The target is an antitoxin Xre/MbcA/ParS-like toxin-binding domain-containing protein from Xanthomonadales.

Target sequence: MNESGDSDDRARGGRTSVFHTARRRREQLLARGWPTAQDLAELLTGHGLTPDVAALRESGALLGAWSAADRAFVYPDCQFDREGHLLSAIRPLLTMLPAGGDPGGWRRVFWLYGPRDALDGQTPAHWLSRDPDRVLALAQLEFGVPAPRT

Starting minibinder sequence: SFDPSDEEFIDDILGALEFLASQYPRAREIMDRFFKAVKRGNLSDEELRRLIERFREDLRRFFEENGLLDPEVERELREFFRLLIKKMIEN

Folding the sequences together gives this model.
Amino acid sequence: MNESGDSDDRARGGRTSVFHTARRRREQLLARGWPTAQDLAELLTGHGLTPDVAALRESGALLGAWSAADRAFVYPDCQFDREGHLLSAIRPLLTMLPAGGDPGGWRRVFWLYGPRDALDGQTPAHWLSRDPDRVLALAQLEFGVPAPRT
Amino acid sequence: SFDPSDEEFIDDILGALEFLASQYPRAREIMDRFFKAVKRGNLSDEELRRLIERFREDLRRFFEENGLLDPEVERELREFFRLLIKKMIEN
């Protein structure tokens, strides 16, 4: 529960397993307080839309992250601009990111929230609303099939 | 009749594997192979057992090759696969 304990645990008890590291990272990200489906439905209705949030997630238009504690999906806030509109870059990004074996969305979430030297030490999530082309280019480089020469 | 705490453990390990798949292309390949085969469905119990064993072998090798295999990881993988078989074959 505190940062000092983590350092001491590594020094005293040997290495923390990679599974514990992943669990802690997931909990840290969920602690950011991402909107629920209901939060999004209210927001999108205020913009004159009639959203089916689950259908958007299932069609690849929106990324959800499974919260075991809430037994529900929550929606990483990096996907929305300051006005709450879904960024147009999300659909092409999700098309490029690996999805297989990812029912909880965490493979893509971890990609979005992992710092990159190529992004000046910031995360794709940080740049998504600020310079989405940078994020799309990175995803294309890591996972894209080379563009057809046609 | 599957114990909720066992379900929670399976989901926890799957989340950790998703984390690793975001960092290692080989882990992504292993995960994709397994889940695509399961999604196709119509596997006999014996075929599903072989698929799960292949998944276990591939993950163990992956952890070994990347310096991630230690006694705790081995223990958790063993329990994960025990519970996965229980969930997928017995349920």

All structures and binding effects described here are computed, and none has been measured.

The first variant carries F9M. Phe9, in the binder's first helix, only grazes the target's Arg23. The calculation is indifferent to the swap, and the starting design remains the baseline. Met9 finds no lasting partner, which suggests that this position contributes little with either side chain.

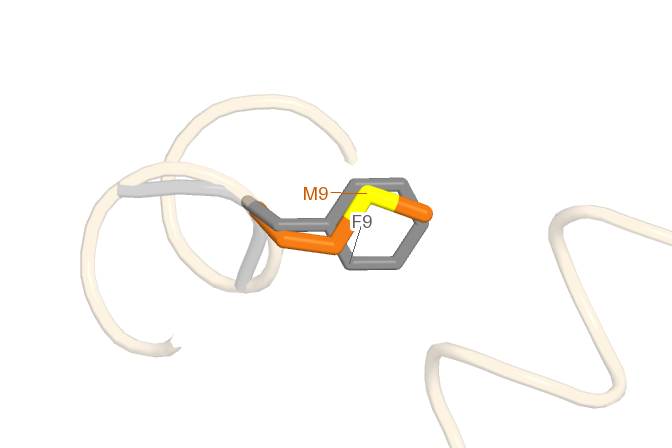
The F9M swap, with the old binder laid onto the new pose, shows the old side chain in gray and the new in orange; target residues, blue in the close-ups, are too distant to appear here. Dashes in these pictures mark polar contacts in a single prediction; a bond that most other predictions lack is treated as absent in the text.

L77M alters a leucine in the binder's fourth helix that rests against the target's Phe19. The variant comes out about level with the baseline and is not kept. The pose shifts, but Met77 still meets the same ring, so either hydrophobic side chain seems able to cover it.

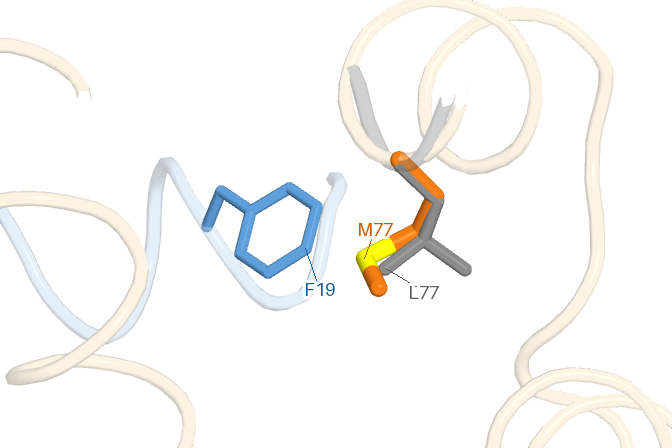
L77M is shown beside the target's Phe19, with the old binder laid onto the new pose.

D12W replaces a first-helix aspartate that lies against the target's Arg23 and forms salt bridges with it and with Arg26. This variant is disfavored by the calculation. No reliable pose emerges, so the tryptophan's contacts are unknown. The likely cost is the loss of a compact negative charge that pairs with the arginines, perhaps compounded by the indole's bulk.

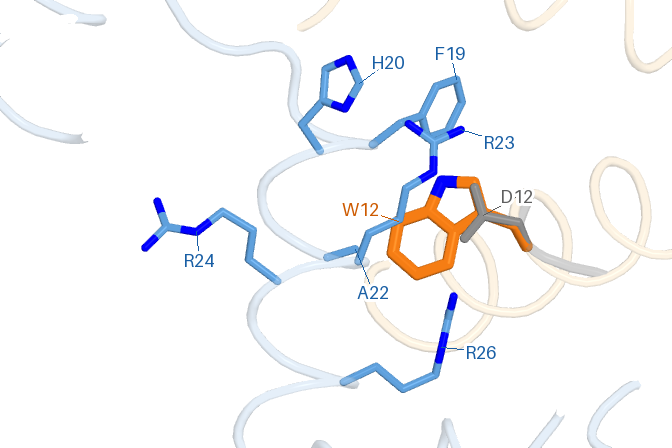
D12W is laid onto the earlier design's pose, near target residues including Phe19, Arg23 and Arg26.

In A16D/E76D, both original residues touch the target's Phe19, and the binder's Glu76 also forms a salt bridge with the target's Arg23. The calculation disfavors the pair and cannot place the binder with confidence. Asp16 may put a charge against an aromatic face, or Asp76 may be too short to do the glutamate's job; the effects cannot be separated.

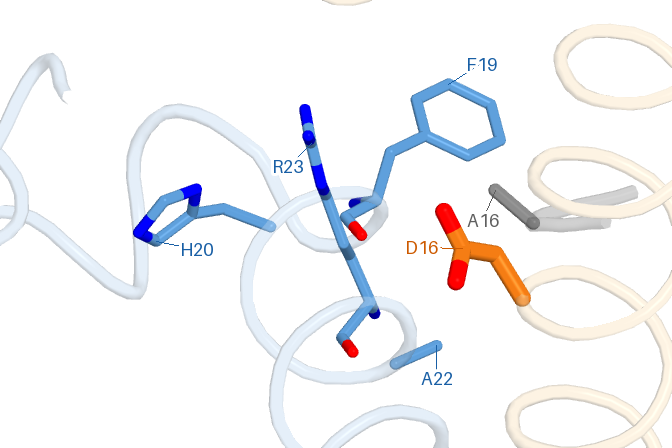
Position 16 of the A16D/E76D variant appears with the target's Phe19, His20, Ala22 and Arg23.

F63M/E72K changes the binder's third-helix Phe63, which contacts the target's Val18 and Phe19, and its fourth-helix Glu72, which lies against the target's Ser17. The result is essentially unchanged, and the baseline stands. Met63 keeps the contact with Phe19 but not Val18, while Lys72 only brushes Ser17, which the binder's Val73 now touches. Both positions appear to have some latitude, although opposing effects could be cancelling.

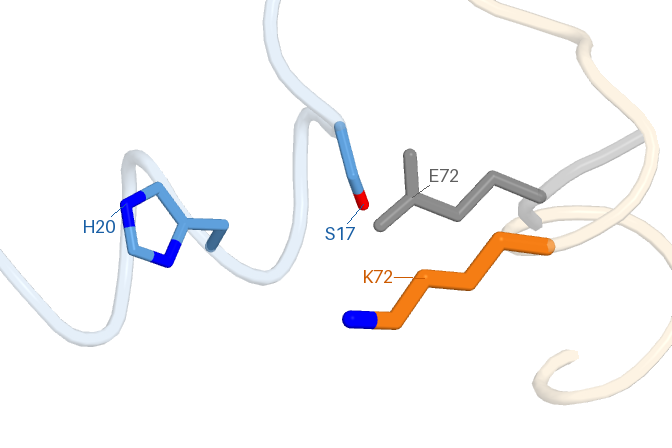
E72K is drawn with the target's Ser17 and His20.

E76A, made alone, cuts back the binder glutamate that spans the target's Phe19 and Arg23. It is disfavored by the calculation, and the pose is too uncertain to read. A methyl group offers neither charge nor reach, so the salt bridge, the contact with the ring or both probably matter.

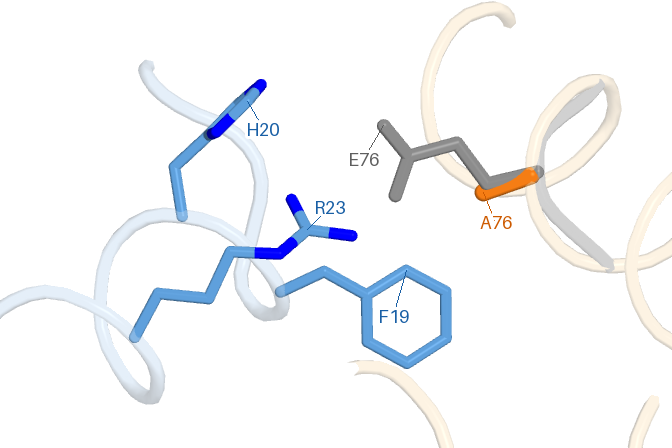
E76A is laid onto the earlier design's pose beside the target's Phe19, His20 and Arg23.

R28N/D70E combines swaps in the binder's second helix and in a loop. Arg28 presses against the target's Pro98, Arg107 and Phe143, whereas Asp70 skims the target's Ser17. The calculation strongly favors this variant, which becomes the baseline.

Asn28 makes only glancing contact with Pro98 and Arg107, and Glu70 just reaches the target's Arg15. The binder's Leu17 also loses touch with the target's Phe19, so added packing does not explain the gain. Electrostatics might, since a positive charge is removed from beside Arg107 and a longer acid approaches Arg15. Neither swap is tested alone, so the credit belongs to the pair.

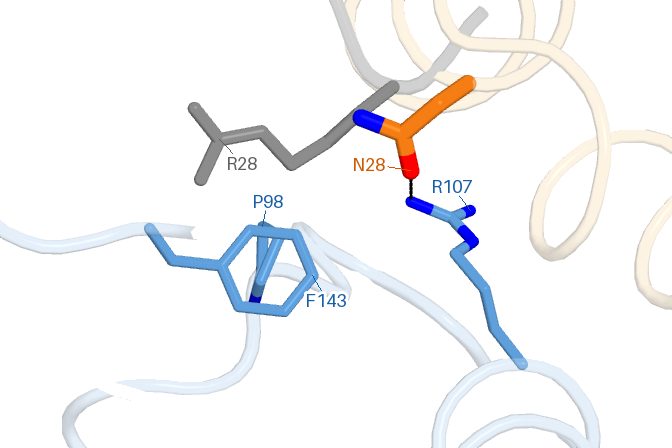
R28N is shown with the target's Pro98, Arg107 and Phe143.

On this baseline, F19E replaces the binder's own Phe19, a first-helix residue lying against the target's Ala22, Arg25 and Phe110. The variant is strongly disfavored by the calculation and yields no dependable pose. Although Arg25 might seem to invite an acid, the site probably needs a broad nonpolar surface, and a carboxylate there would be costly to strip of water.

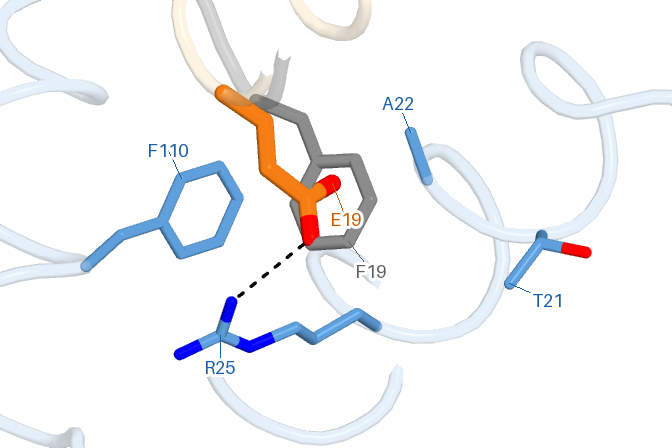
F19E appears among the target's Thr21, Ala22, Arg25 and Phe110.

E18F changes the neighboring binder residue. Glu18 contacts the target's Trp106 and forms a salt bridge with Arg107, but it also sits near the like charge of the target's Asp102. The swap is favored by the calculation by a wide margin and is carried into the baseline.

Phe18 lies against the target's Gly101, Asp102 and Arg107. Elsewhere, the binder's Glu8 gains a salt bridge with the target's Arg71, its Asp12 gains a backbone hydrogen bond with the target's Arg26, and its Leu17 returns to the target's Phe19, while its Ala21 leaves Arg107. The ring probably both removes a repulsion and supplies a flat face suited to the glycine-rich loop and the arginine. A salt bridge can be worth giving up when its acid also faces another acid.

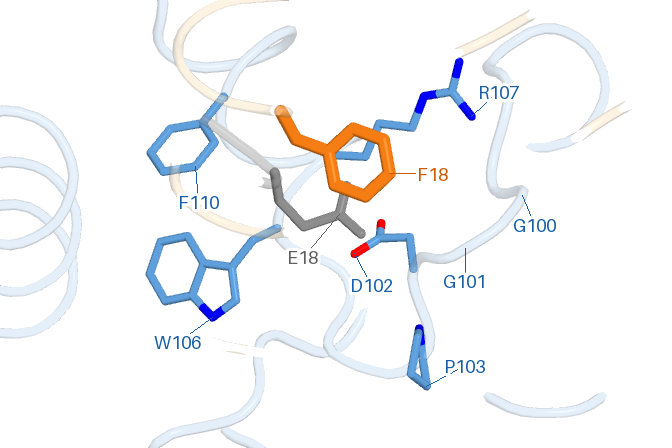
E18F is shown with target residues including Gly101, Asp102, Trp106, Arg107 and Phe110.

E76L puts a hydrophobic side chain in place of the binder glutamate that touches the target's Phe19 and pairs with Arg23. The calculation disfavors it. Leu76 still contacts the ring, but the salt bridge is gone and the binder's Leu17 slips off that ring. Taken with the alanine result, this suggests that the charge matters and that packing alone cannot replace it.

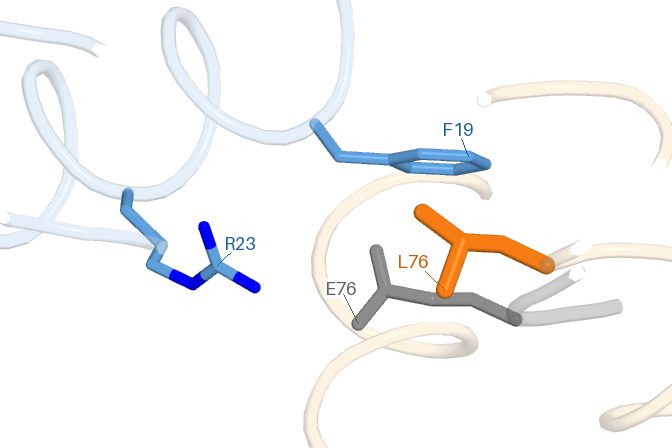
E76L is drawn beside the target's Phe19 and Arg23.

F18Y adds a hydroxyl to the binder ring that rests on the target's Gly101, Asp102 and Arg107. This variant is disfavored by the calculation. Tyr18 donates a hydrogen bond to the backbone of the target's Gly100 and stays against Arg107, which also gains a hydrogen bond with the binder's Asn28. However, the packing against Gly101 and Asp102 disappears. Satisfying the hydroxyl may draw the ring out of a seat worth more than the new bonds.

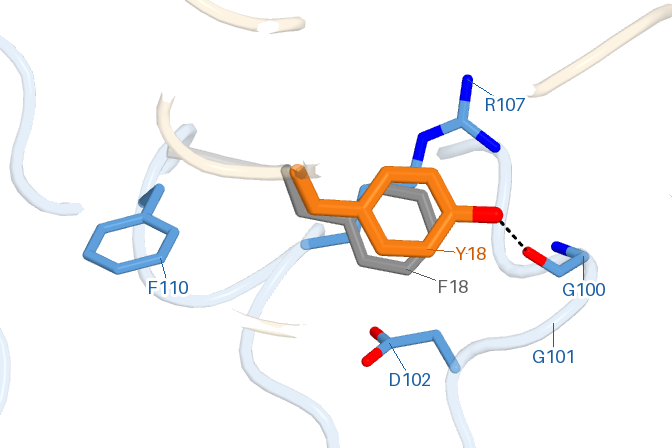
F18Y appears with the target's Gly100, Gly101, Asp102, Arg107 and Phe110.

F63W enlarges a binder residue that, in the current baseline, contacts the target's Phe19. The calculation weighs heavily against it. Trp63 reaches the target's Val18 as well as Phe19, while the binder's Leu17 loses its contact with the latter. These changes hardly explain so large a penalty. Since methionine was tolerated earlier, as part of a pair, the indole may simply be too bulky for the space between the binder's helices.

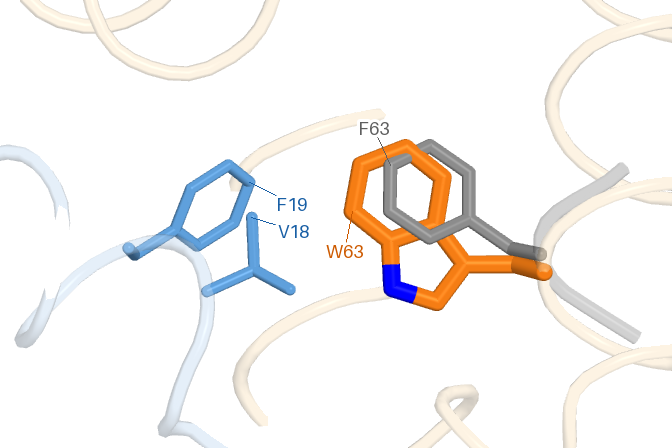
F63W is shown against the target's Val18 and Phe19.

E70M removes the charge from a binder loop residue that lightly touches the target's Arg15, Thr16 and Ser17. The swap is disfavored by the calculation. Met70 is just as loosely engaged, near the target's Arg10, Thr16 and Ser17, and the binder's Val73 picks up Ser17. The contacts say little, but an acid plausibly suits this arginine-rich stretch better than an exposed hydrophobic group does.

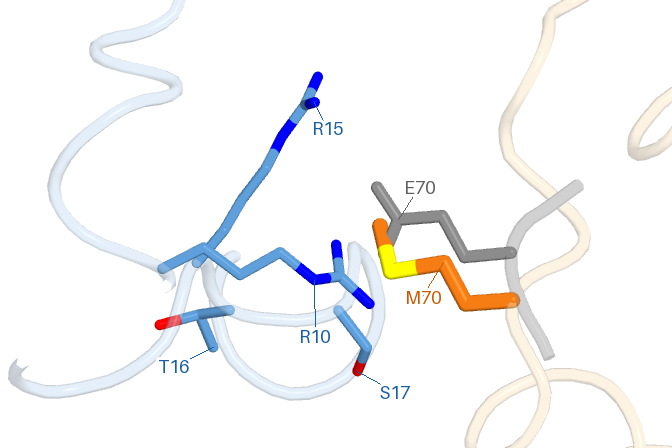
E70M is drawn with the target's Arg10, Arg15, Thr16 and Ser17.

F18V/F35Y alters two binder rings facing the same target loop: Phe18 against Gly101, Asp102 and Arg107, and second-helix Phe35 against Gly100 and Gly101. The calculation strongly disfavors the combination. Val18 touches the target's Arg107 and Phe110 but leaves the loop, and Tyr35 keeps only Gly101. The binder's Asn28 gains a hydrogen bond to Arg107, yet the contacts that Glu8, Asp12 and Leu17 acquired with E18F are lost. Poorer coverage of the loop is a likely cause, though neither swap can be blamed alone.

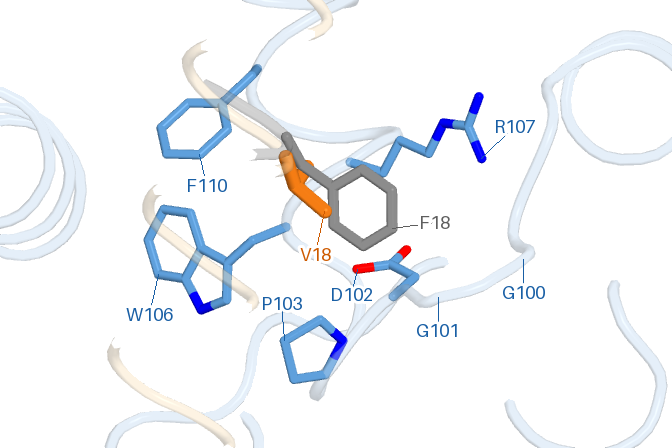
F18V appears with target residues including Gly101, Asp102, Arg107 and Phe110.

A16N lengthens a small side chain in the binder's first helix that touches the target's Phe19. The variant is favored by the calculation and becomes the baseline. Asn16 keeps that contact, adds the target's Ala22 and forms a hydrogen bond with Arg26. The binder also gains a hydrogen bond from its Gly15 backbone to Arg26, contact between its Phe18 and the target's Phe110, and a salt bridge between its Glu72 and the target's Arg23.

A neutral amide seems to suit this border between nonpolar and charged surface, bonding to the arginine without burying a charge. The similarly sized aspartate was tried only alongside E76D, so that comparison is merely suggestive.

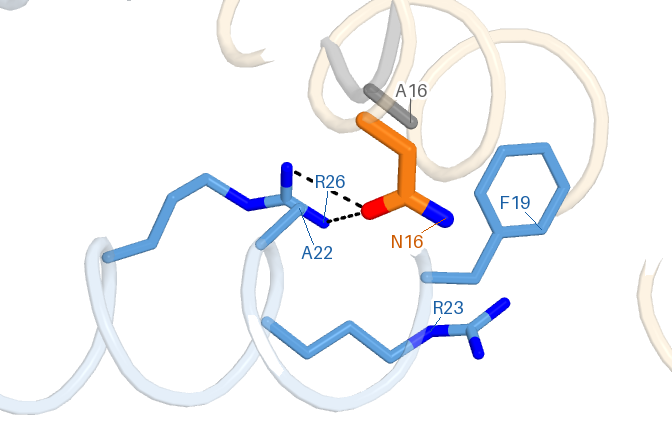
A16N is shown with the target's Phe19, Ala22, Arg23 and Arg26.

G15F/F18T changes the binder's Gly15, whose backbone bonds to the target's Arg26, and its Phe18, which now contacts the target's Gly101, Asp102, Arg107 and Phe110. This variant is sharply disfavored by the calculation. Phe15 spreads over the target's Ala22, Arg26, Trp106 and Phe110, while Thr18 retains only Arg107. Despite some new contacts elsewhere, the binder's Asp12 loses its salt bridge and backbone bond with Arg26, and its Glu8 parts from the target's Arg71. The new ring may crowd Arg26, the threonine may leave the loop uncovered, or both.

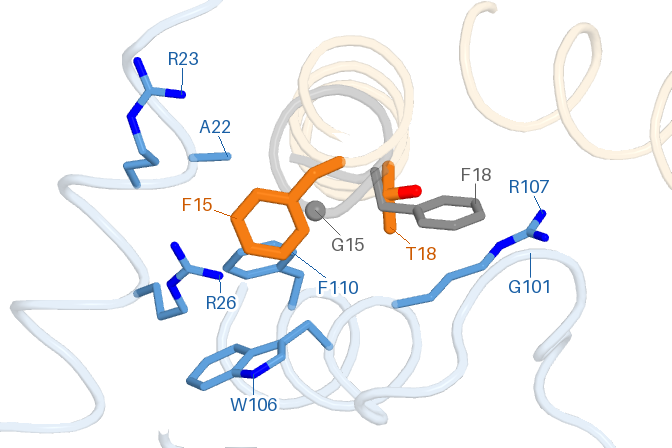
G15F/F18T appears with target residues including Ala22, Arg26, Gly101, Trp106, Arg107 and Phe110.

The best design overall combines A16N/E18F/R28N/D70E. The calculation strongly favors it over the starting design and models its interface with confidence.

Final sequence: SFDPSDEEFIDDILGNLFFLASQYPRANEIMDRFFKAVKRGNLSDEELRRLIERFREDLRRFFEENGLLEPEVERELREFFRLLIKKMIEN

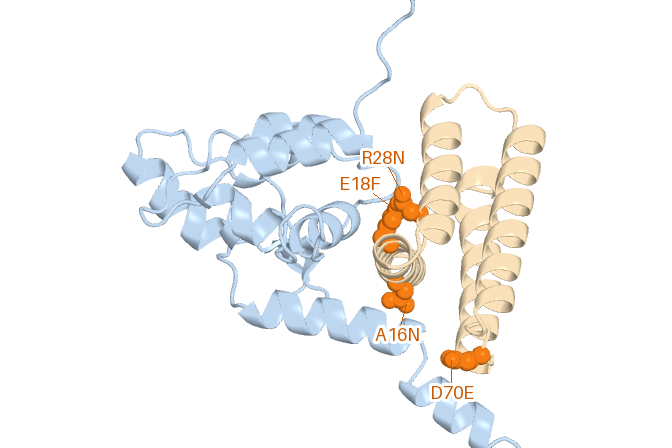
The final complex shows the target in pale blue and the binder in pale orange, with side chains that differ from the start as orange spheres.

Against this target, the predictions favor a binder that covers its exposed nonpolar surfaces and meets the nearby arginines with acids or amides. The target's Phe19 is surrounded by binder residues including Ile13, Leu17, Phe63, Val73 and Leu77, where hydrophobic side chains of moderate size appear suitable. Phenylalanine is the preferred residue among those tried at binder positions 18 and 19, the former covering the target's Gly101, Asp102 and Arg107, the latter Ala22 and Arg25, and both reaching Phe110.

Around that core, the predictions favor aspartate at binder position 12, glutamate at 76 and asparagine at 16 to engage the target's Arg23 and Arg26. They also favor Asn28 together with Glu70. The binder's Glu8, Asp32 and Glu72 form further modelled salt bridges, though their individual worth is untested.

The predictions argue against removing the acids at binder positions 12, 70 and 76, placing glutamate at 18 or 19, adding a hydroxyl to the ring at 18, and enlarging 63 to tryptophan. Small branched residues at 18 also look unpromising, with the caveat that each was tried only alongside another swap.